The binder covered a patch of helices and loops on a REP-associated tyrosine transposase from Cypionkella sp., where nonpolar side chains lay among charged ones. Nothing was measured: all structures and outcomes came from computational prediction.

Target sequence: MEQSPLTSVYFTVALRHAGDDLLVLELPRLRAAMQLTQGELAFVMPAWVVLPDHLHCIWQLPAGDADFTTRWRRIMRRFDVSLPKGPRRLAQIMGGERGIWAQDFLAEPIGSTGAMAQRMADLAQDPARHGLVEDAADWPFSSFARRGDLALA

Starting binder, a 91-residue minibinder: SRKHSPANGPAGIKALDEAIERMAAIVKAGGKTMLKQIRELIEEVIGYAKPENEAELRELLVVIELLLRKQKLTSQDFKDLVAALRKVLRR

The two are predicted to dock like this:
């Protein structure tokens, strides 16, 4: 049986405040939000890398159901609600802060083998590019980790 | 203490505590080999974990490393992360 065509999309999703460490500090909560959303609105995530204040990933979305905006809204909402409500978080809420995510995220359809190869290379090298590790394969929050990863979704 | 193939909770806990102190010293000293030294130290601690728990332990250790390198490791974060690490090592 021939598989239905998939829509491949590259994402960069960032926290509002650059330099934050929240994504790696609370990665189990992000993982849970991703997995819960994935069970409701299908996507396959063949590549991902999570940095302290942003992430990159590639999704493959079902033909006829490529609404990644709804998927990200659910993921972001679930992550936000899951965060501990200690004094720092309560101060943010009382100060009227409108969320922890940047206003917009990058979504770029991948339409060619060359574009896919370039995006895969960019994802793989991002931790080394940021000086977090010398060898990007040593970054554990990545589907490219040499020693294996805990799946993000 | 000596490393063992089976999980050894007390030895693993001691190795973890020693590794965290050494990591802080490596970060303070800096230098061209800092990242390599930290990597080797993390893998030493991983050697005390069951194979199925290695990825989780590695993630937690890298979080401590990153917060140390950024000088953002609070006492509360440290307590929480060490507790999680000890739980993983005892499994």
């Amino acid at each position: 049986m021939e598989q239905s065509p998939l829509t491949s999309v590259y994402f960069t999703v960032a926290l509002r405040h650059a330099g934050d460490d929240l994504l790696v500090l609370e990665l189990p909560r992000l993982r849970a939000a991703m997995q819960l959303t994935q069970g409701e609105l299908a996507f396959v995530m063949p590549a991902w890398v999570v940095l302290p204040d942003h992430l990159h990933c590639i999704w493959q979305l079902p033909a006829g159901d490529a609404d990644f905006t709804t998927r990200w809204r659910r993921i972001m909402r679930r992550f936000d609600v899951s965060l501990p409500k200690g004094p720092r978080r309560l101060a943010q809420i009382m100060g009227g802060e409108r969320g922890i995510w940047a206003q917009d995220f990058l979504a770029e359809p991948i339409g060619s083998t060359g574009a896919m190869a370039q995006r895969m290379a960019d994802l793989a090298q991002d931790p080394a590019r940021h000086g977090l590790v010398e060898d990007a394969a040593d970054w554990p929050f990545s589907s490219f980790a040499r020693r294996g990863d805990l799946a993000l979704a | 203490s000596r490393k063992h193939s089976p999980a050894n909770g007390p030895a693993g806990i001691k190795a973890l505590d020693e590794a965290i102190e050494r990591m802080a010293a490596i970060v303070k000293a800096g230098g061209k080999t800092m990242l390599k030294q930290i990597r080797e130290l993390i893998e030493e601690v991983i050697g005390y974990a069951k194979p199925e728990n290695e990825a989780e332990l590695r993630e937690l250790l890298v979080v401590i490393e990153l917060l140390l390198r950024k000088q953002k490791l609070t006492s509360q974060d440290f307590k929480d992360l060490v507790a999680a690490l000890r739980k993983v090592l005892r499994r």

The binder faced the target mainly through helices 2 and 3. Each step changed the baseline, meaning the best binder so far, initially the starting design.

## Step 1: K70N

Binder K70, in helix 3, lay against target D21 and formed a salt bridge with it. With K70N, predicted binding was much weaker, and no reliable pose emerged. Losing the charge pair may have mattered in this sequence context.

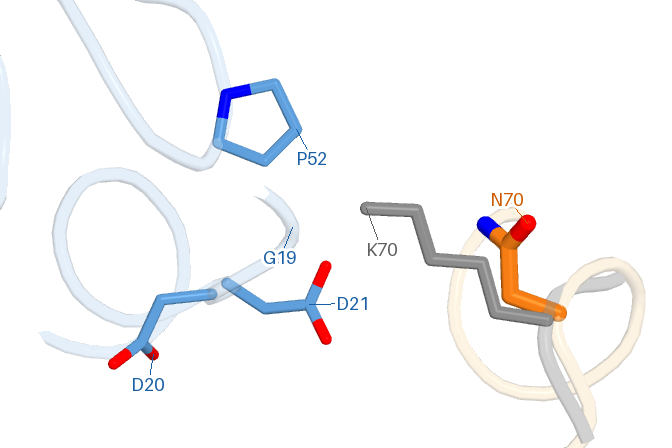
K70N overlaid on the baseline pose near target G19, D20 and D21, with the old side chain gray, the new orange and target residues blue. Throughout, dashed lines are the polar contacts of just the one model drawn; the description keeps to bonds found in a majority of the models.

## Step 2: P51D

P51D replaced a helix 3 proline that had no persistent target contact. Predicted affinity decreased sharply, leaving the complex poorly defined. The contacts did not explain this, although proline's rigidity may have shaped the start of the helix.

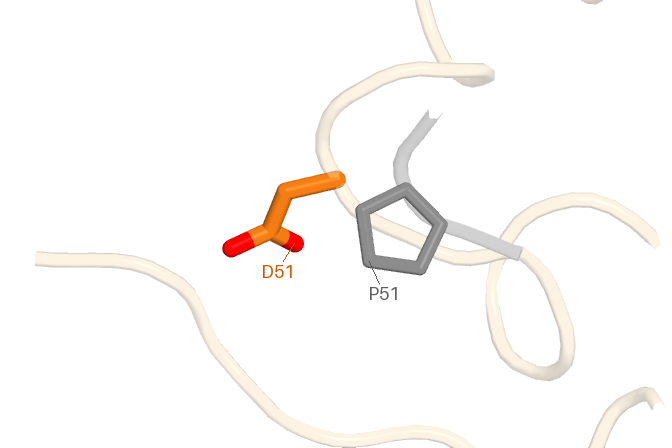
P51D, with no target residue close enough to draw.

## Step 3: E65F+L73R

Neither binder E65, in helix 3, nor L73, in the following loop, steadily touched the target. Predicted binding was stronger with E65F+L73R, which became the baseline. F65 only grazed target L132, and R73 made no lasting contact. Binder L35, E59 and V62 gained packing against target L132, P140 and W139, respectively. Binder E56 and E59 left target L150, and E59 lost its salt bridge to target R31. A shift toward nonpolar packing may have helped, but neither change was tested alone.

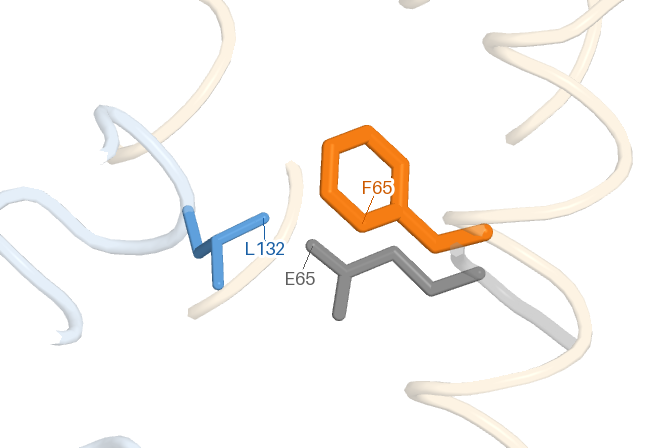
E65F beside target L132.

## Step 4: R39N+V63W

Binder R39, in helix 2, formed a salt bridge with target D138, while V63, in helix 3, nestled against target V24, L25 and F141. R39N+V63W greatly decreased predicted affinity and gave no dependable pose. Asparagine removed the positive charge, and tryptophan was plausibly too large for the valine site; either could have been responsible.

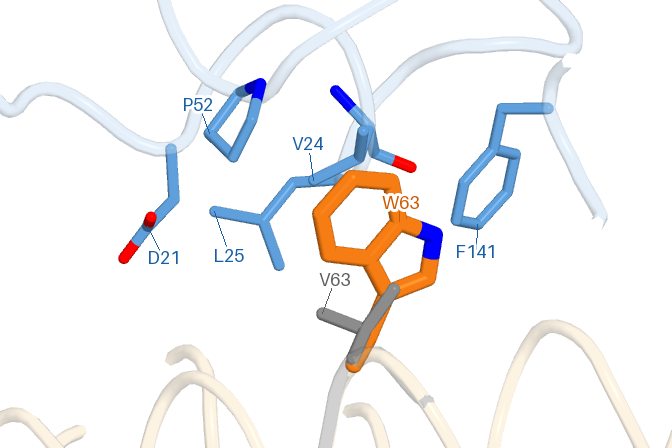
V63W overlaid on the baseline pose near target V24, L25 and F141.

## Step 5: E59M+D77F

Binder E59, in helix 3, rested on target P140 and F141, and D77, in helix 4, touched target L25. After E59M+D77F, predicted binding was far weaker and the binder's placement uncertain. The earlier contacts offered no clear reason, since both new side chains were nonpolar, like those target neighbors.

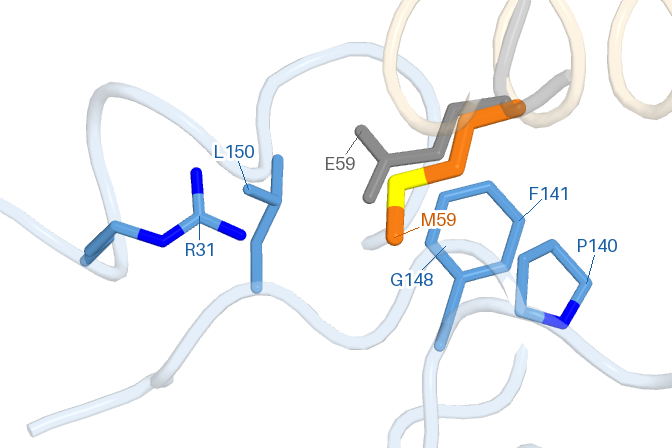
E59M overlaid on the baseline pose near target P140, F141 and L150.

## Step 6: L35M+K72I

Binder L35, in helix 2, contacted target L132, V133 and E134, and loop residue K72 paired with target D21. A large decrease in predicted affinity followed L35M+K72I, with no convincing complex. Flexible methionine may have fitted less well than leucine, or the lost lysine charge may have mattered.

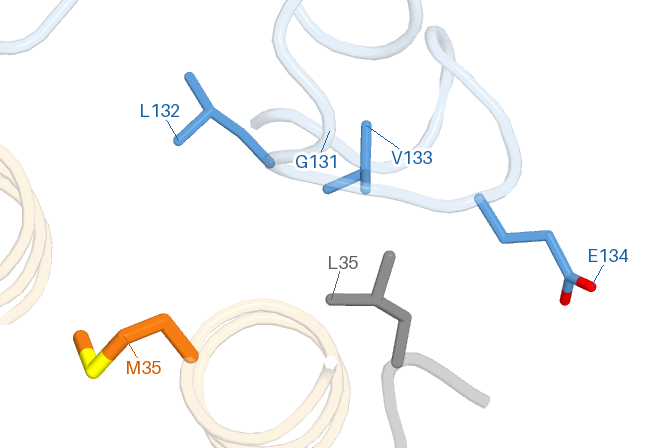
L35M overlaid on the baseline pose near target L132, V133 and E134.

## Step 7: E43Q+R58Y

Binder E43, in helix 2, brushed target R147; R58, in helix 3, lay against target P140 and R147 despite sharing the latter's charge. E43Q+R58Y made predicted binding much weaker, and the pose was unresolved. Any relief of repulsion was perhaps outweighed by poor tyrosine fit or by the loss of glutamate's charge.

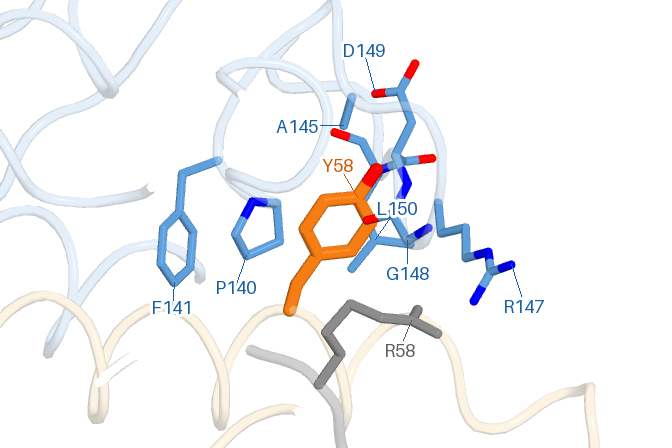
R58Y overlaid on the baseline pose near target P140 and R147.

## Step 8: R39Y+E43Q

R39Y+E43Q replaced the binder arginine paired with target D138 and the glutamate at the edge of target R147. Predicted affinity decreased steeply, without a trustworthy pose. As in step 4, position 39 lost its charge, a plausible cause. However, E43Q was shared with step 7 and could also have contributed.

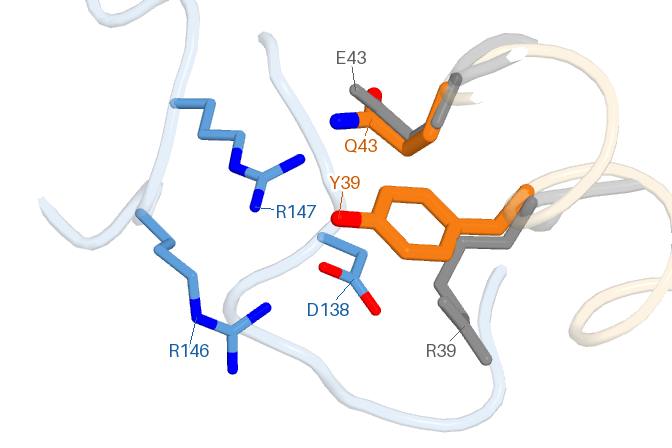
R39Y+E43Q overlaid on the baseline pose near target D138, R146 and R147.

## Step 9: K70L

In this baseline, binder K70 hydrogen-bonded to the target G19 backbone as well as pairing with target D21. Predicted binding was far weaker for K70L, which found no well-defined position. Leucine could supply neither interaction, suggesting that this site needed a polar side chain.

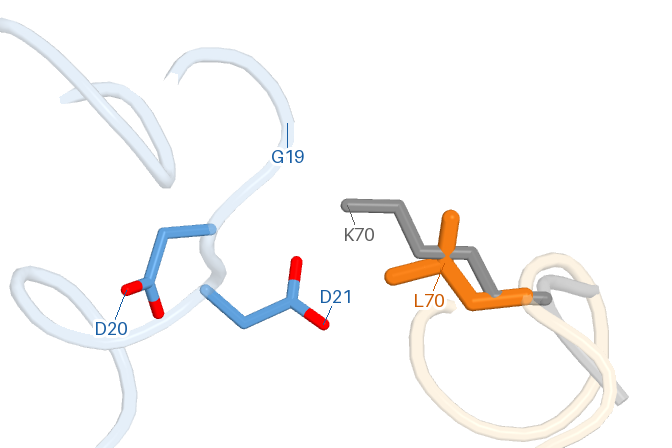
K70L overlaid on the baseline pose near target G19, D20 and D21.

## Step 10: L35P+L66V

Binder L35 covered target L132, V133 and E134, while L66, in helix 3, leaned on target W139. L35P+L66V brought a large decrease in predicted affinity. V66 still reached target W139, but P35 made no steady contact, and binder R39 no longer packed against target D138. Proline, which lacks a backbone hydrogen-bond donor, may have disturbed helix 2, though valine's effect was not isolated.

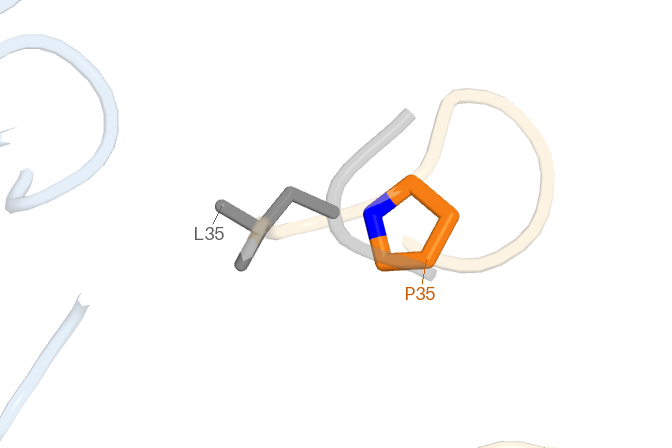
L35P with the baseline binder overlaid on the new pose and no target residue close enough to draw.

## Step 11: R39K

R39K exchanged the binder arginine that bridged to target D138 for lysine. Predicted affinity increased, and the change was carried forward. K39 kept both the packing and the salt bridge, although it lay near the similarly charged target R146. Together with the neutral replacements, this suggested a preference for positive charge here. The contacts did not show why lysine surpassed arginine.

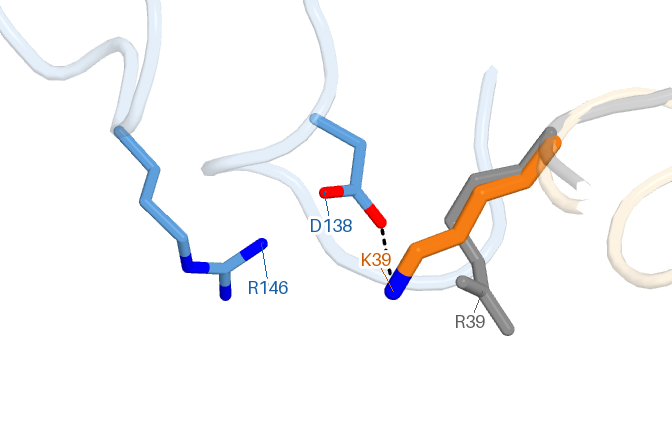
R39K beside target D138 and R146.

## Step 12: E59Q+K70N

Binder E59 lay on target P140 and F141, and K70 engaged target G19 and D21. With E59Q+K70N, predicted binding was stronger, and this became the baseline. Q59 retained its packing, while N70 hydrogen-bonded to target D21 and the G19 backbone. Binder L66 gained contact with target P52, and binder K72 lost its salt bridge to target D21.

Neutral glutamine may have been easier to bury than glutamate. Because K70N alone had greatly weakened predicted binding in step 1, its effect apparently depended on E59Q or the other changes retained since then.

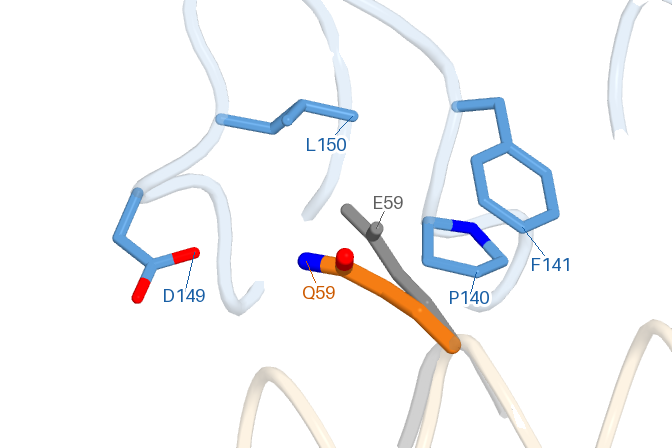
E59Q near target P140, F141, D149 and L150.

## Step 13: I26H+A84E

Binder I26, in helix 1, and A84, in helix 4, had no consistent target contacts. Predicted affinity decreased greatly with I26H+A84E, and no clear pose remained. Lost contacts could not account for this; the polar replacements may have disrupted the binder's own packing.

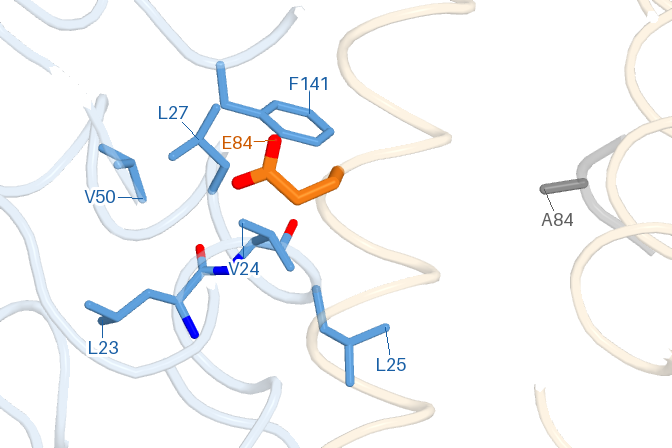
A84E overlaid on the baseline pose near target V24, L25 and L27.

## Step 14: L67E+R69H

In helix 3, binder L67 sat against target D21, and R69 lightly touched target G131 and L132. L67E+R69H left predicted binding much weaker and the arrangement uncertain. Repulsion between the new glutamate and target D21 was a likely factor, though histidine's contribution was unknown.

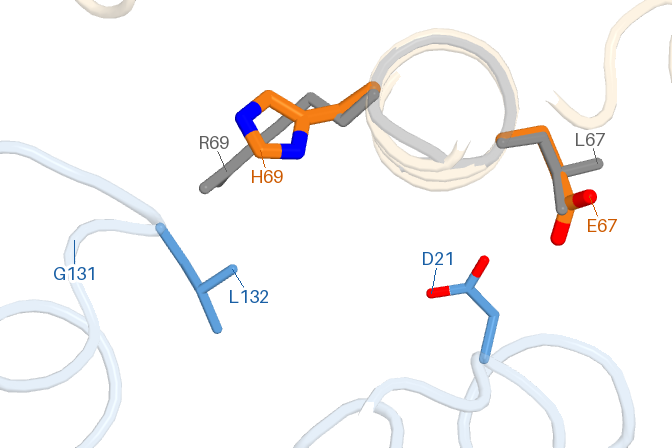
L67E+R69H overlaid on the baseline pose near target D21, G131 and L132.

## Step 15: L66E+R69Y

Binder L66 fitted against target P52 and W139, while R69 skimmed target G131 and L132. For L66E+R69Y, predicted affinity decreased sharply and no credible pose formed. Burying a carboxylate against nonpolar rings was probably costly, but replacing R69, as in step 14, may also have hurt.

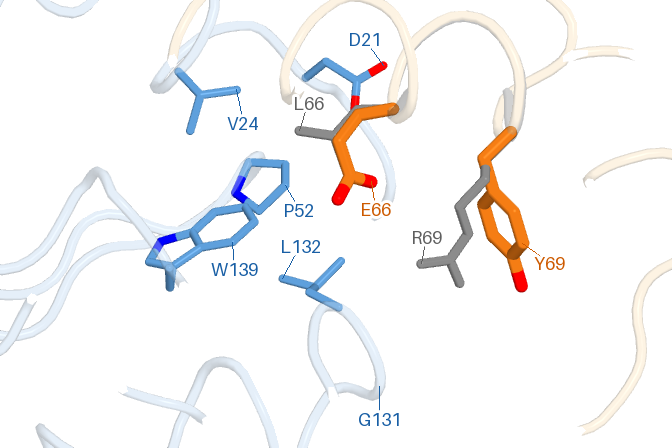
L66E+R69Y overlaid on the baseline pose near target P52, G131, L132 and W139.

## Step 16: L35N+L66W

L35N+L66W replaced the binder leucines that contacted target L132, V133 and E134 and target P52 and W139, respectively. Predicted binding was far weaker, with no settled placement. Asparagine may have been too polar for its site, or tryptophan too bulky.

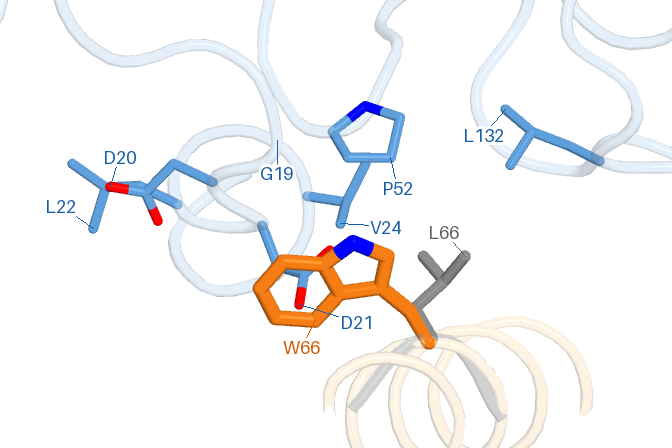
L66W overlaid on the baseline pose near target D21, V24, P52 and L132.

## What the predictions favored

The best design came from step 12 and carried R39K+E59Q+E65F+K70N+L73R. Its predicted binding was much stronger than that of the starting binder, and its interface was modelled with confidence.

Final binder: SRKHSPANGPAGIKALDEAIERMAAIVKAGGKTMLKQIKELIEEVIGYAKPENEAELRQLLVVIFLLLRNQKRTSQDFKDLVAALRKVLRR

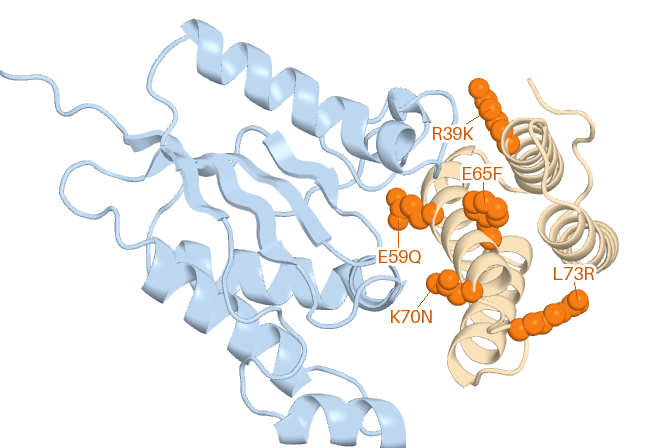
The final complex, with the target pale blue, the binder pale orange and side chains differing from the start as orange spheres.

The predictions favored a center of moderately sized aliphatic side chains: binder V62, V63 and L66 against target L25, P52, W139, P140 and F141. Binder L35 extended this packing to target L132 and V133, and binder L81 to target L25. Every variant replacing binder L35, V63 or L66 had much weaker predicted binding, although each contained two changes.

Around that center, the predictions favored a positive residue, preferably lysine, at binder position 39 facing target D138. They also favored glutamine at 59 over target P140 and F141, combined with a hydrogen-bond donor at 70 for target G19 and D21; asparagine served there only in the later context. Binder D77 added a salt bridge to target R89.

The predictions argued against a nonpolar residue at binder position 70 and aspartate at 51. Less directly, they disfavored tryptophan at 63 or 66, acidic residues at 66 or 67, proline at 35, and polar replacements at 26 and 84.